# Shaping a minibinder for a VapC family toxin

A site made of a strand edge beside hydrophobic helices poses a double chemical problem: a binder must satisfy backbone hydrogen bonds while fitting its side chains against an uneven, oily surface. Here that site belongs to a type II toxin-antitoxin system VapC family toxin from Thermoprotei.

Target sequence: MRRSSRMKVFVDANLLIYLNVPMPEEQARLVESFWGDLLREYDLFTNLLVLEEVVYVSRRKYGVQREETLEFIDRAILPHVELLPMGAELYPLFKL

Starting minibinder, 84 residues: EEEDLDFRLAVYNEETDTYKQVVLRYSPEGELEFTVGASVPSADGFLLDEDGDALALLPFPPDEEEVVTVPAEDAASYLPLLAE

Structure prediction before any mutation:
Amino acid sequence: MRRSSRMKVFVDANLLIYLNVPMPEEQARLVESFWGDLLREYDLFTNLLVLEEVVYVSRRKYGVQREETLEFIDRAILPHVELLPMGAELYPLFKL
Amino acid sequence: EEEDLDFRLAVYNEETDTYKQVVLRYSPEGELEFTVGASVPSADGFLLDEDGDALALLPFPPDEEEVVTVPAEDAASYLPLLAE
Repeated sequence: MRRSSRMKVFVDANLLIYLNVPMPEEQARLVESFWGDLLREYDLFTNLLVLEEVVYVSRRKYGVQREETLEFIDRAILPHVELLPMGAELYPLFKL
Repeated sequence: EEEDLDFRLAVYNEETDTYKQVVLRYSPEGELEFTVGASVPSADGFLLDEDGDALALLPFPPDEEEVVTVPAEDAASYLPLLAE
């Protein structure tokens, strides 16, 4: 059909980091509400580079251990978000 | 601790095969501000095409084209208007 069923949205690391780490109550509530709305209304995408950044920053900046972040990703992110492939065909785009 | 939240989305428009990068910034005062970038053809960046190549967020901040402030509870429903 000429139109997809839902719009596609690519999610950067910072939103996922904010969902994963301790945040002030008001900010956590806003981020969680926004995430819930995205899940209901859109087809969400990300890639392994984003997820690696989530793991790295969550540990370095917020003290969340790798195992905890991987559990969060497995439970809260990957069931709802499509991981896009990262093949060599993307390298010409990085060179631009 | 009081920090500004900011994060990015790339919103894909299938009709034009383009993306807009949207930066969301939440202030400690409780405001949420969208900064909307210009449409970017998929061929000009770290983008996906219609056939499911990887979607990537652009590596640089968008050129600012429009700044919109909305209540946080309405933010997700505003995204389709930005993709036009």

All structures and outcomes are inferred from computed predictions rather than measured.

Initially, the binder's first strand pairs with target Lys8, Phe10 and Asp12, while its helix lies against target Leu30, Phe34 and Tyr42. Each step alters the running best, beginning with this design, and replacements carry forward only if they improve it.

## Binder loops and the paired strand

Problem 1. What is the predicted binding consequence of Glu50 to Gly with Leu57 to Met?

Solution. None. Both are binder loop positions, and position 50 has no steady target contact either way. Leu57 rests against target Phe10 and Asp12, whereas methionine keeps only Phe10, which may be enough for a similarly hydrophobic side chain.

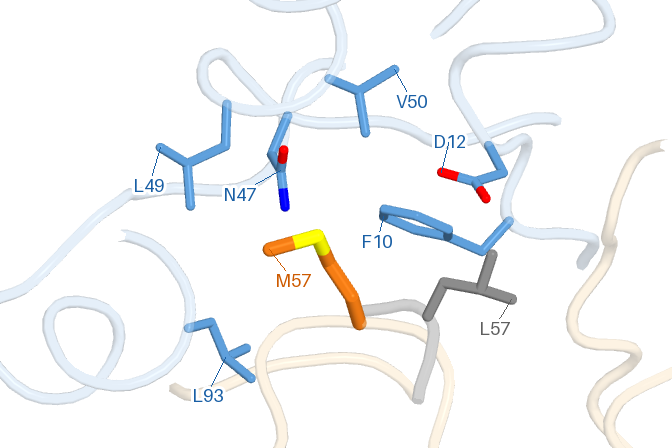
Leu57 to Met near target Phe10 and Asp12, with the old side chain gray, the new one orange and target residues blue. In every panel, a dashed line is a polar contact in that particular model; the discussion ignores those that don't recur across predictions.

Problem 2. Is Ala54 to Glu likely to reinforce the interaction?

Solution. No, it is likely left as is. This loop alanine touches target Leu90, while the charged glutamate finds no lasting partner. The binder also shifts, losing packing against target Met23 and Gln27 at no apparent cost.

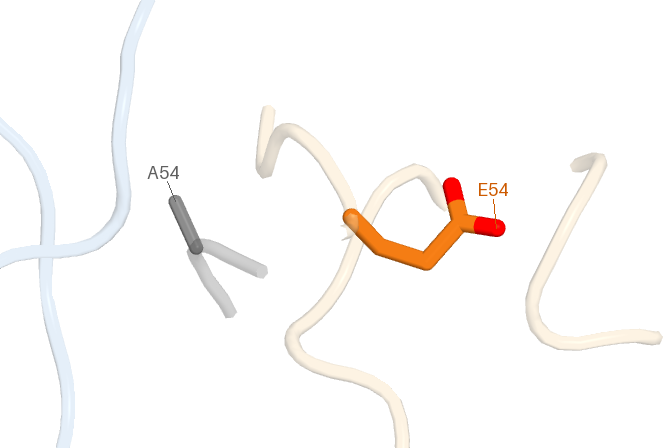
Ala54 to Glu, with the old binder laid onto the new pose.

Problem 3. Is the Gly52 to Pro variant predicted to bind less or more avidly than the running best?

Solution. About equally avidly. Glycine has no steady contact, and proline only grazes target Pro85. The loop seems to tolerate a more restricted backbone.

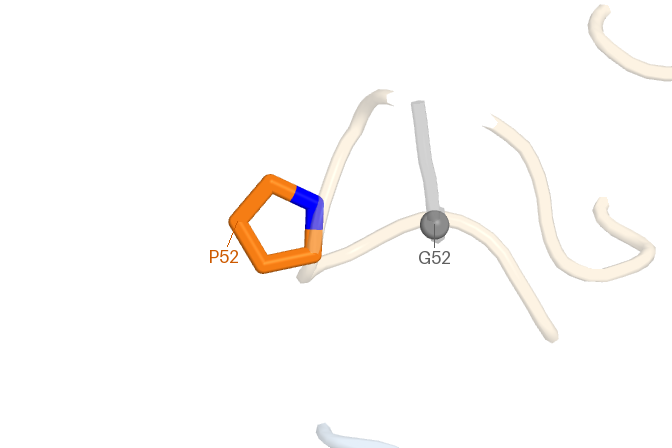
Gly52 to Pro in the binder.

Problem 4. Do Leu9 to Glu and Asp53 to Met together weaken or strengthen predicted binding?

Solution. They weaken it. Leu9, on the first strand, nestles against target Val9, Val11 and Phe34, while loop residue Asp53 has no steady partner. The variant cannot be placed reliably, so its contacts are unknown. Burying a charge among hydrophobic residues is a plausible cause, though neither replacement is tested alone.

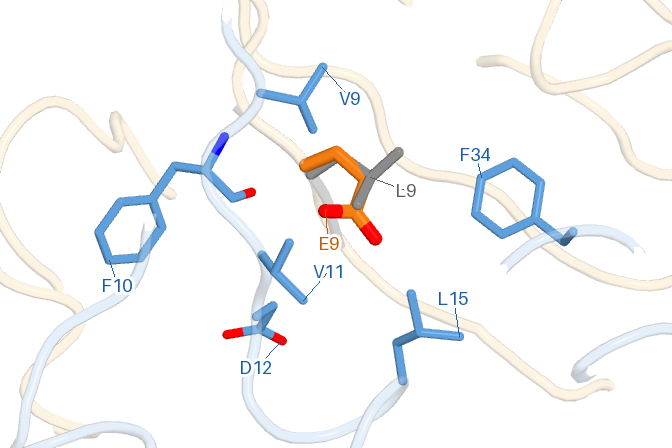
Leu9 to Glu near target Val9, Val11 and Phe34.

Problem 5. Describe the computed effect on binding of Tyr12 to Ser with Leu32 to Met.

Solution. Improvement. The gain is large, and both replacements enter the running best. On the first strand, serine keeps tyrosine's backbone pairing and packing with target Lys8 and adds a hydrogen bond to that residue's backbone. Neighbouring binder Val11 now meets target Met7. Position 32, on the third strand, has no steady contact before or after this step. A small hydroxyl side chain may secure the strand pairing, but the credit cannot be divided between the two replacements.

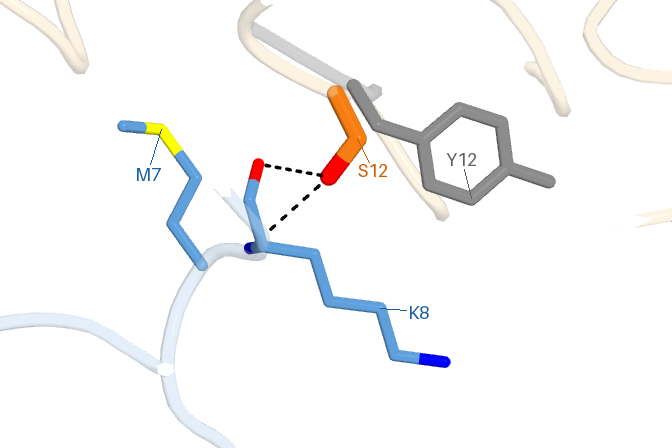
Tyr12 to Ser near target Met7 and Lys8.

## The second strand against the target helix

Problem 6. Is the interaction likely to be reinforced by Tyr26 to Phe with Gly45 to Asp?

Solution. No, it is likely unchanged. Tyr26, on the second strand, touches target Leu30. Phenylalanine, lacking the hydroxyl, also reaches target Val31 and Phe34, and binder Leu79 gains target Met7. Loop position 45 stays unengaged. Extra contacts alone do not guarantee a better prediction.

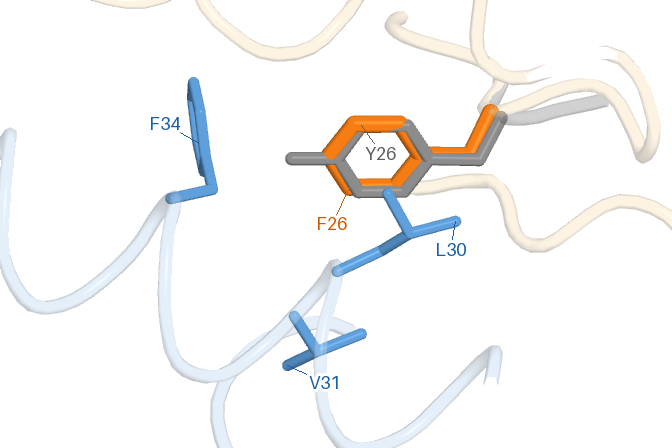
Tyr26 to Phe near target Leu30, Val31 and Phe34.

Problem 7. Should we expect the Tyr26 to Leu variant to bind less or more avidly?

Solution. More avidly, by prediction, and Leu26 joins the running best. Leucine keeps target Leu30 and adds Val31, while binder Leu55 gains target Phe10. Since phenylalanine brings no gain in the previous step, leucine's smaller, branched shape may matter more than simply removing the hydroxyl.

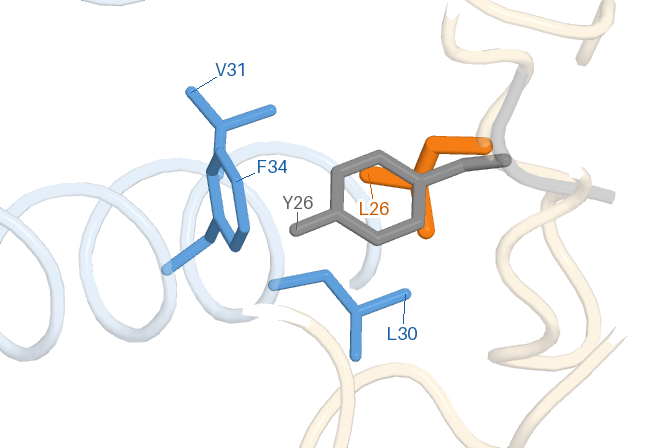
Tyr26 to Leu near target Leu30, Val31 and Phe34.

## Chain ends and charged positions

Problem 8. Does Glu2 to Pro with Glu64 to Gly weaken or strengthen modelled binding?

Solution. Neither; it holds steady. Glu2 lies against target Pro24 and Gln27, whereas proline just brushes Gln27. Loop position 64 has no steady contact in either form, and binder Leu55 loses target Phe10. The lost contacts appear dispensable.

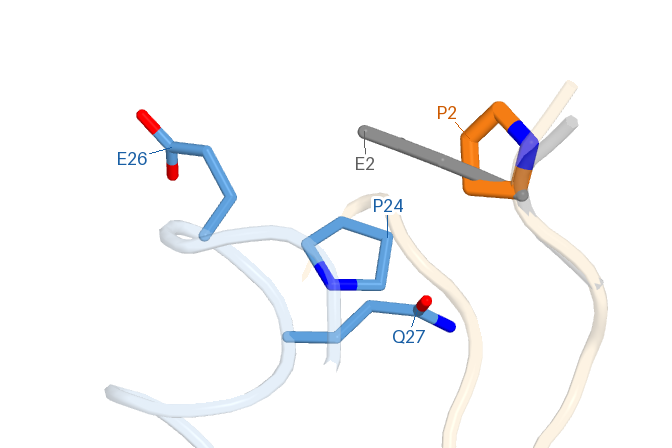
Glu2 to Pro near target Pro24, Glu26 and Gln27.

Problem 9. What verdict describes the predicted effect of Glu84 to Arg on binding?

Solution. None. Neither side chain engages the target from the binder's C-terminus, which probably explains why reversing the charge matters so little.

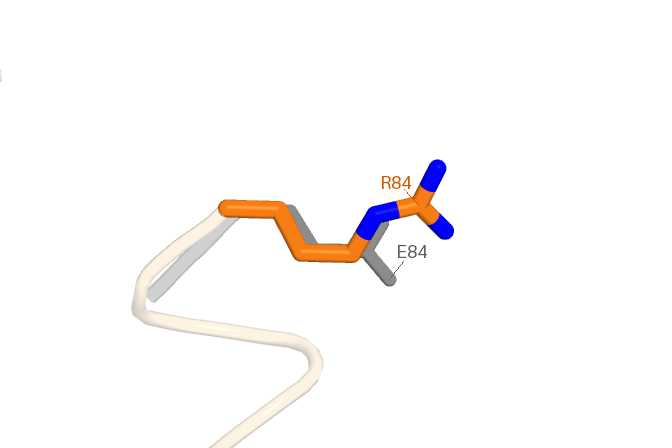
Glu84 to Arg in the binder.

Problem 10. Is Arg8 to Glu expected to reinforce the interaction?

Solution. No, it likely stays as it is. Both residues pack against target Asp12 from the first strand and hydrogen-bond to it through their backbone. Glutamate brings a like charge close to that aspartate without evident penalty, suggesting that the backbone does the main work here.

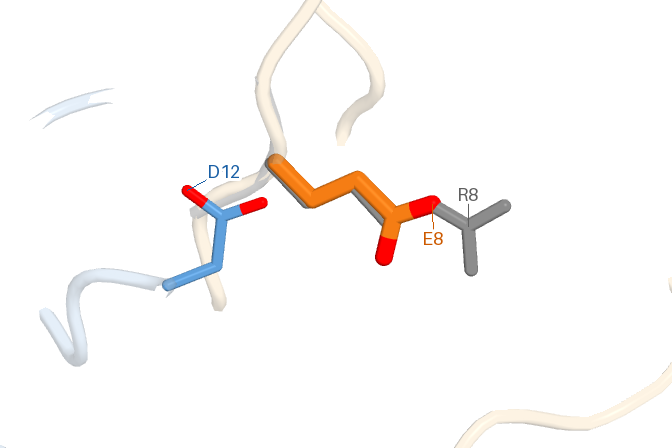
Arg8 to Glu beside target Asp12.

## The binder helix

Problem 11. Does the Leu79 to Ile variant bind less or more avidly in the prediction?

Solution. About equally avidly. Both isomers lean on target Tyr42, apparently supplying similar hydrophobic surface. Elsewhere, binder Leu9 loses target Phe34 and binder Val11 loses target Met7, without changing the outcome.

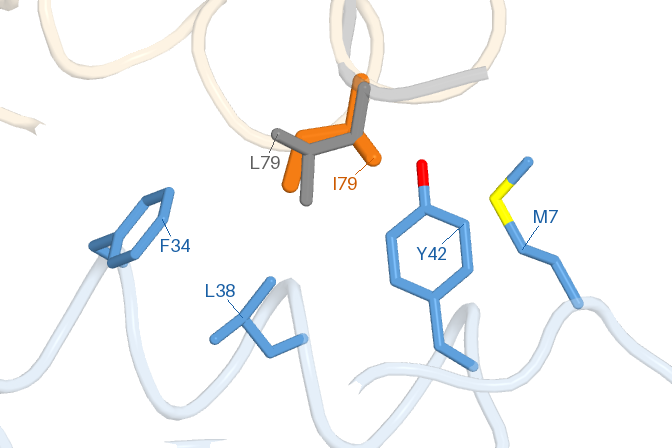
Leu79 to Ile near target Met7, Phe34, Leu38 and Tyr42.

Problem 12. Does combining Glu73 to Ala with Leu79 to Ile weaken or strengthen computed binding?

Solution. Neither; it stays level. Helix position 73 only skims target Asp37 with either side chain, and Ile79 again keeps target Tyr42. The losses of the previous step do not recur, so they may not be inherent to isoleucine.

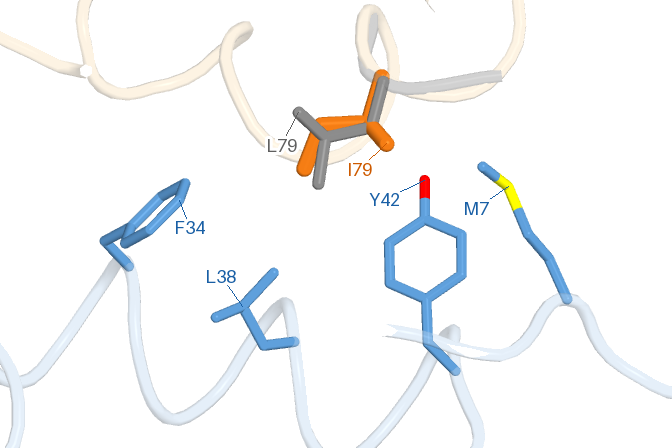
Leu79 to Ile in the combined variant, with target Met7, Phe34, Leu38 and Tyr42.

## The binder sheet and its rim

Problem 13. Give a verdict on the modelled binding consequence of Thr35 to Val.

Solution. None. This third-strand position has no steady target contact, so exchanging a hydroxyl for a methyl presumably offers the interface little. Binder Leu55 again loses target Phe10 without apparent harm.

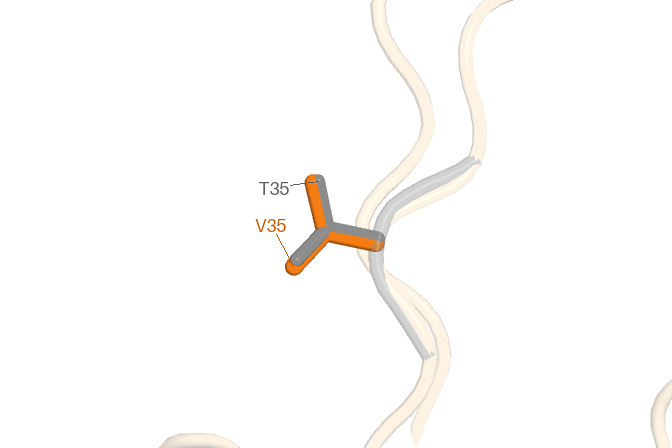
Thr35 to Val in the binder.

Problem 14. Are Leu26 to Phe and Asp53 to Glu likely to reinforce the interaction?

Solution. No, they are predicted to undermine it. Phenylalanine retains target Leu30 and Val31 and adds Phe34, while loop position 53 loses its faint touch on target Leu84 and Pro85. The result fits the earlier hint that leucine suits position 26 better than an aromatic ring, although Glu53 may contribute.

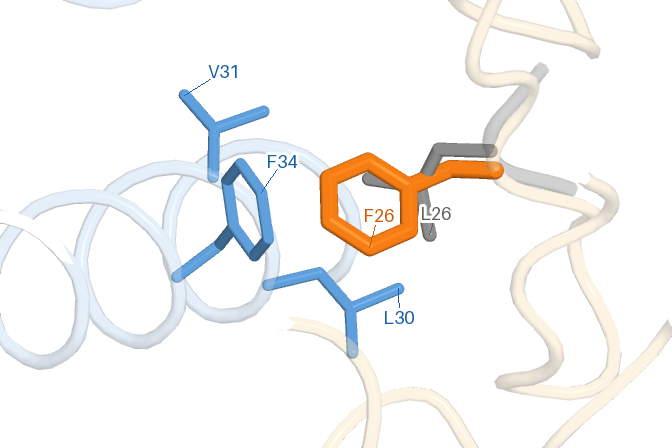
Leu26 to Phe near target Leu30, Val31 and Phe34.

Problem 15. Is the Glu14 to Pro variant expected to bind less or more avidly than the running best?

Solution. About equally avidly. The loop gives up a salt bridge with target Lys8 for a glancing contact with target Ser5, and binder Leu79 gains target Met7. Salt bridges open to water often contribute little, which may be the case here.

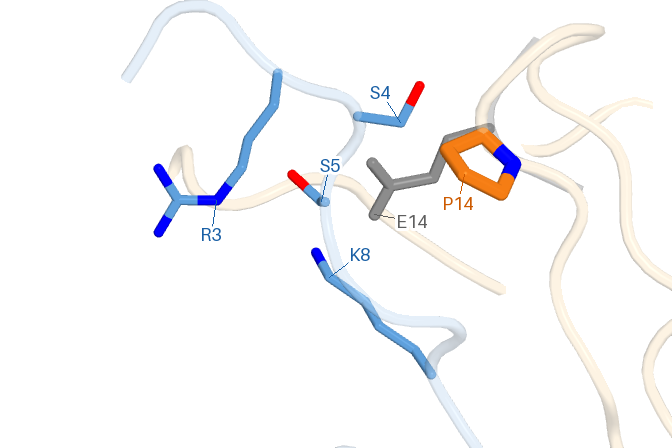
Glu14 to Pro near target Ser5 and Lys8.

Problem 16. Does Gly30 to Val weaken or strengthen predicted binding?

Solution. It weakens it greatly. Binder Gly30, on the third strand, hardly reaches target Leu30, whereas valine packs against it. Binder Leu55 loses target Phe10, but that loss is harmless in other steps, so the contacts do not explain the decline. Valine may crowd the site or resist a backbone shape that glycine permits.

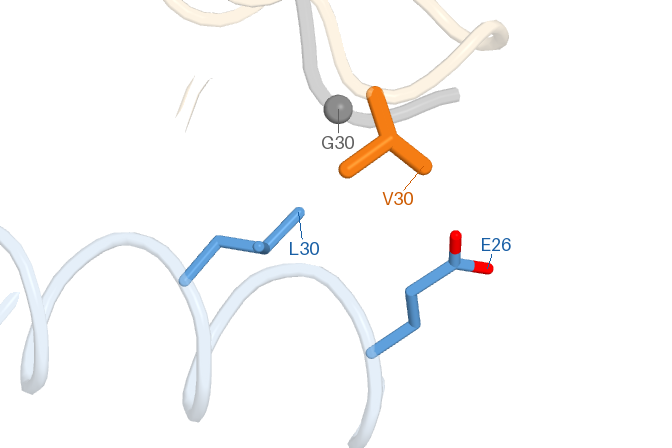
Gly30 to Val near target Glu26 and Leu30.

## What the target wants

The best design comes from step 7. It carries Tyr12 to Ser, Tyr26 to Leu and Leu32 to Met, and is predicted to bind far better than the start, with a confidently modelled interface.

Final sequence: EEEDLDFRLAVSNEETDTYKQVVLRLSPEGEMEFTVGASVPSADGFLLDEDGDALALLPFPPDEEEVVTVPAEDAASYLPLLAE

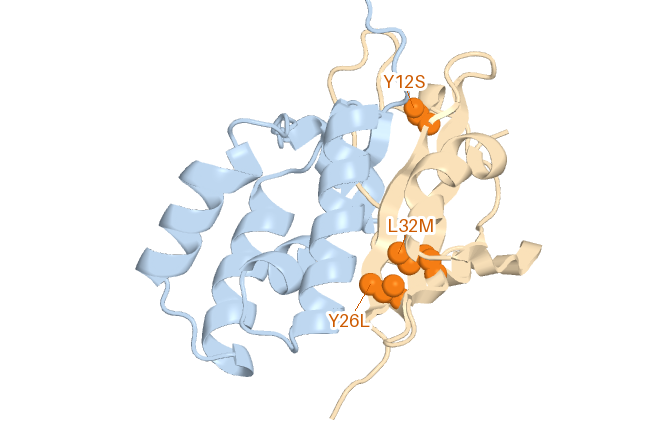
The final complex, with the target pale blue, the binder pale orange and side chains that differ from the start as orange spheres.

The predictions favor a binder whose backbone at positions 8, 10 and 12 pairs with target Asp12, Phe10 and Lys8. Position 8 accepts either charge. At position 12, a small hydrogen-bonding serine is favored in combination with Met32, which touches target Phe34 in the final model.

They also favor hydrophobic cover for the target helices. Binder Phe7, Leu9, Leu24, Ala75 and Ala76 gather around target Phe34, leucine at position 26 fits target Leu30 and Val31, and either leucine or isoleucine at position 79 serves against target Tyr42.

The predictions argue against valine in place of binder Gly30 and, less directly, against a charge at position 9 or an aromatic ring at position 26. The replacements tried in loops and at chain ends offer no predicted gain.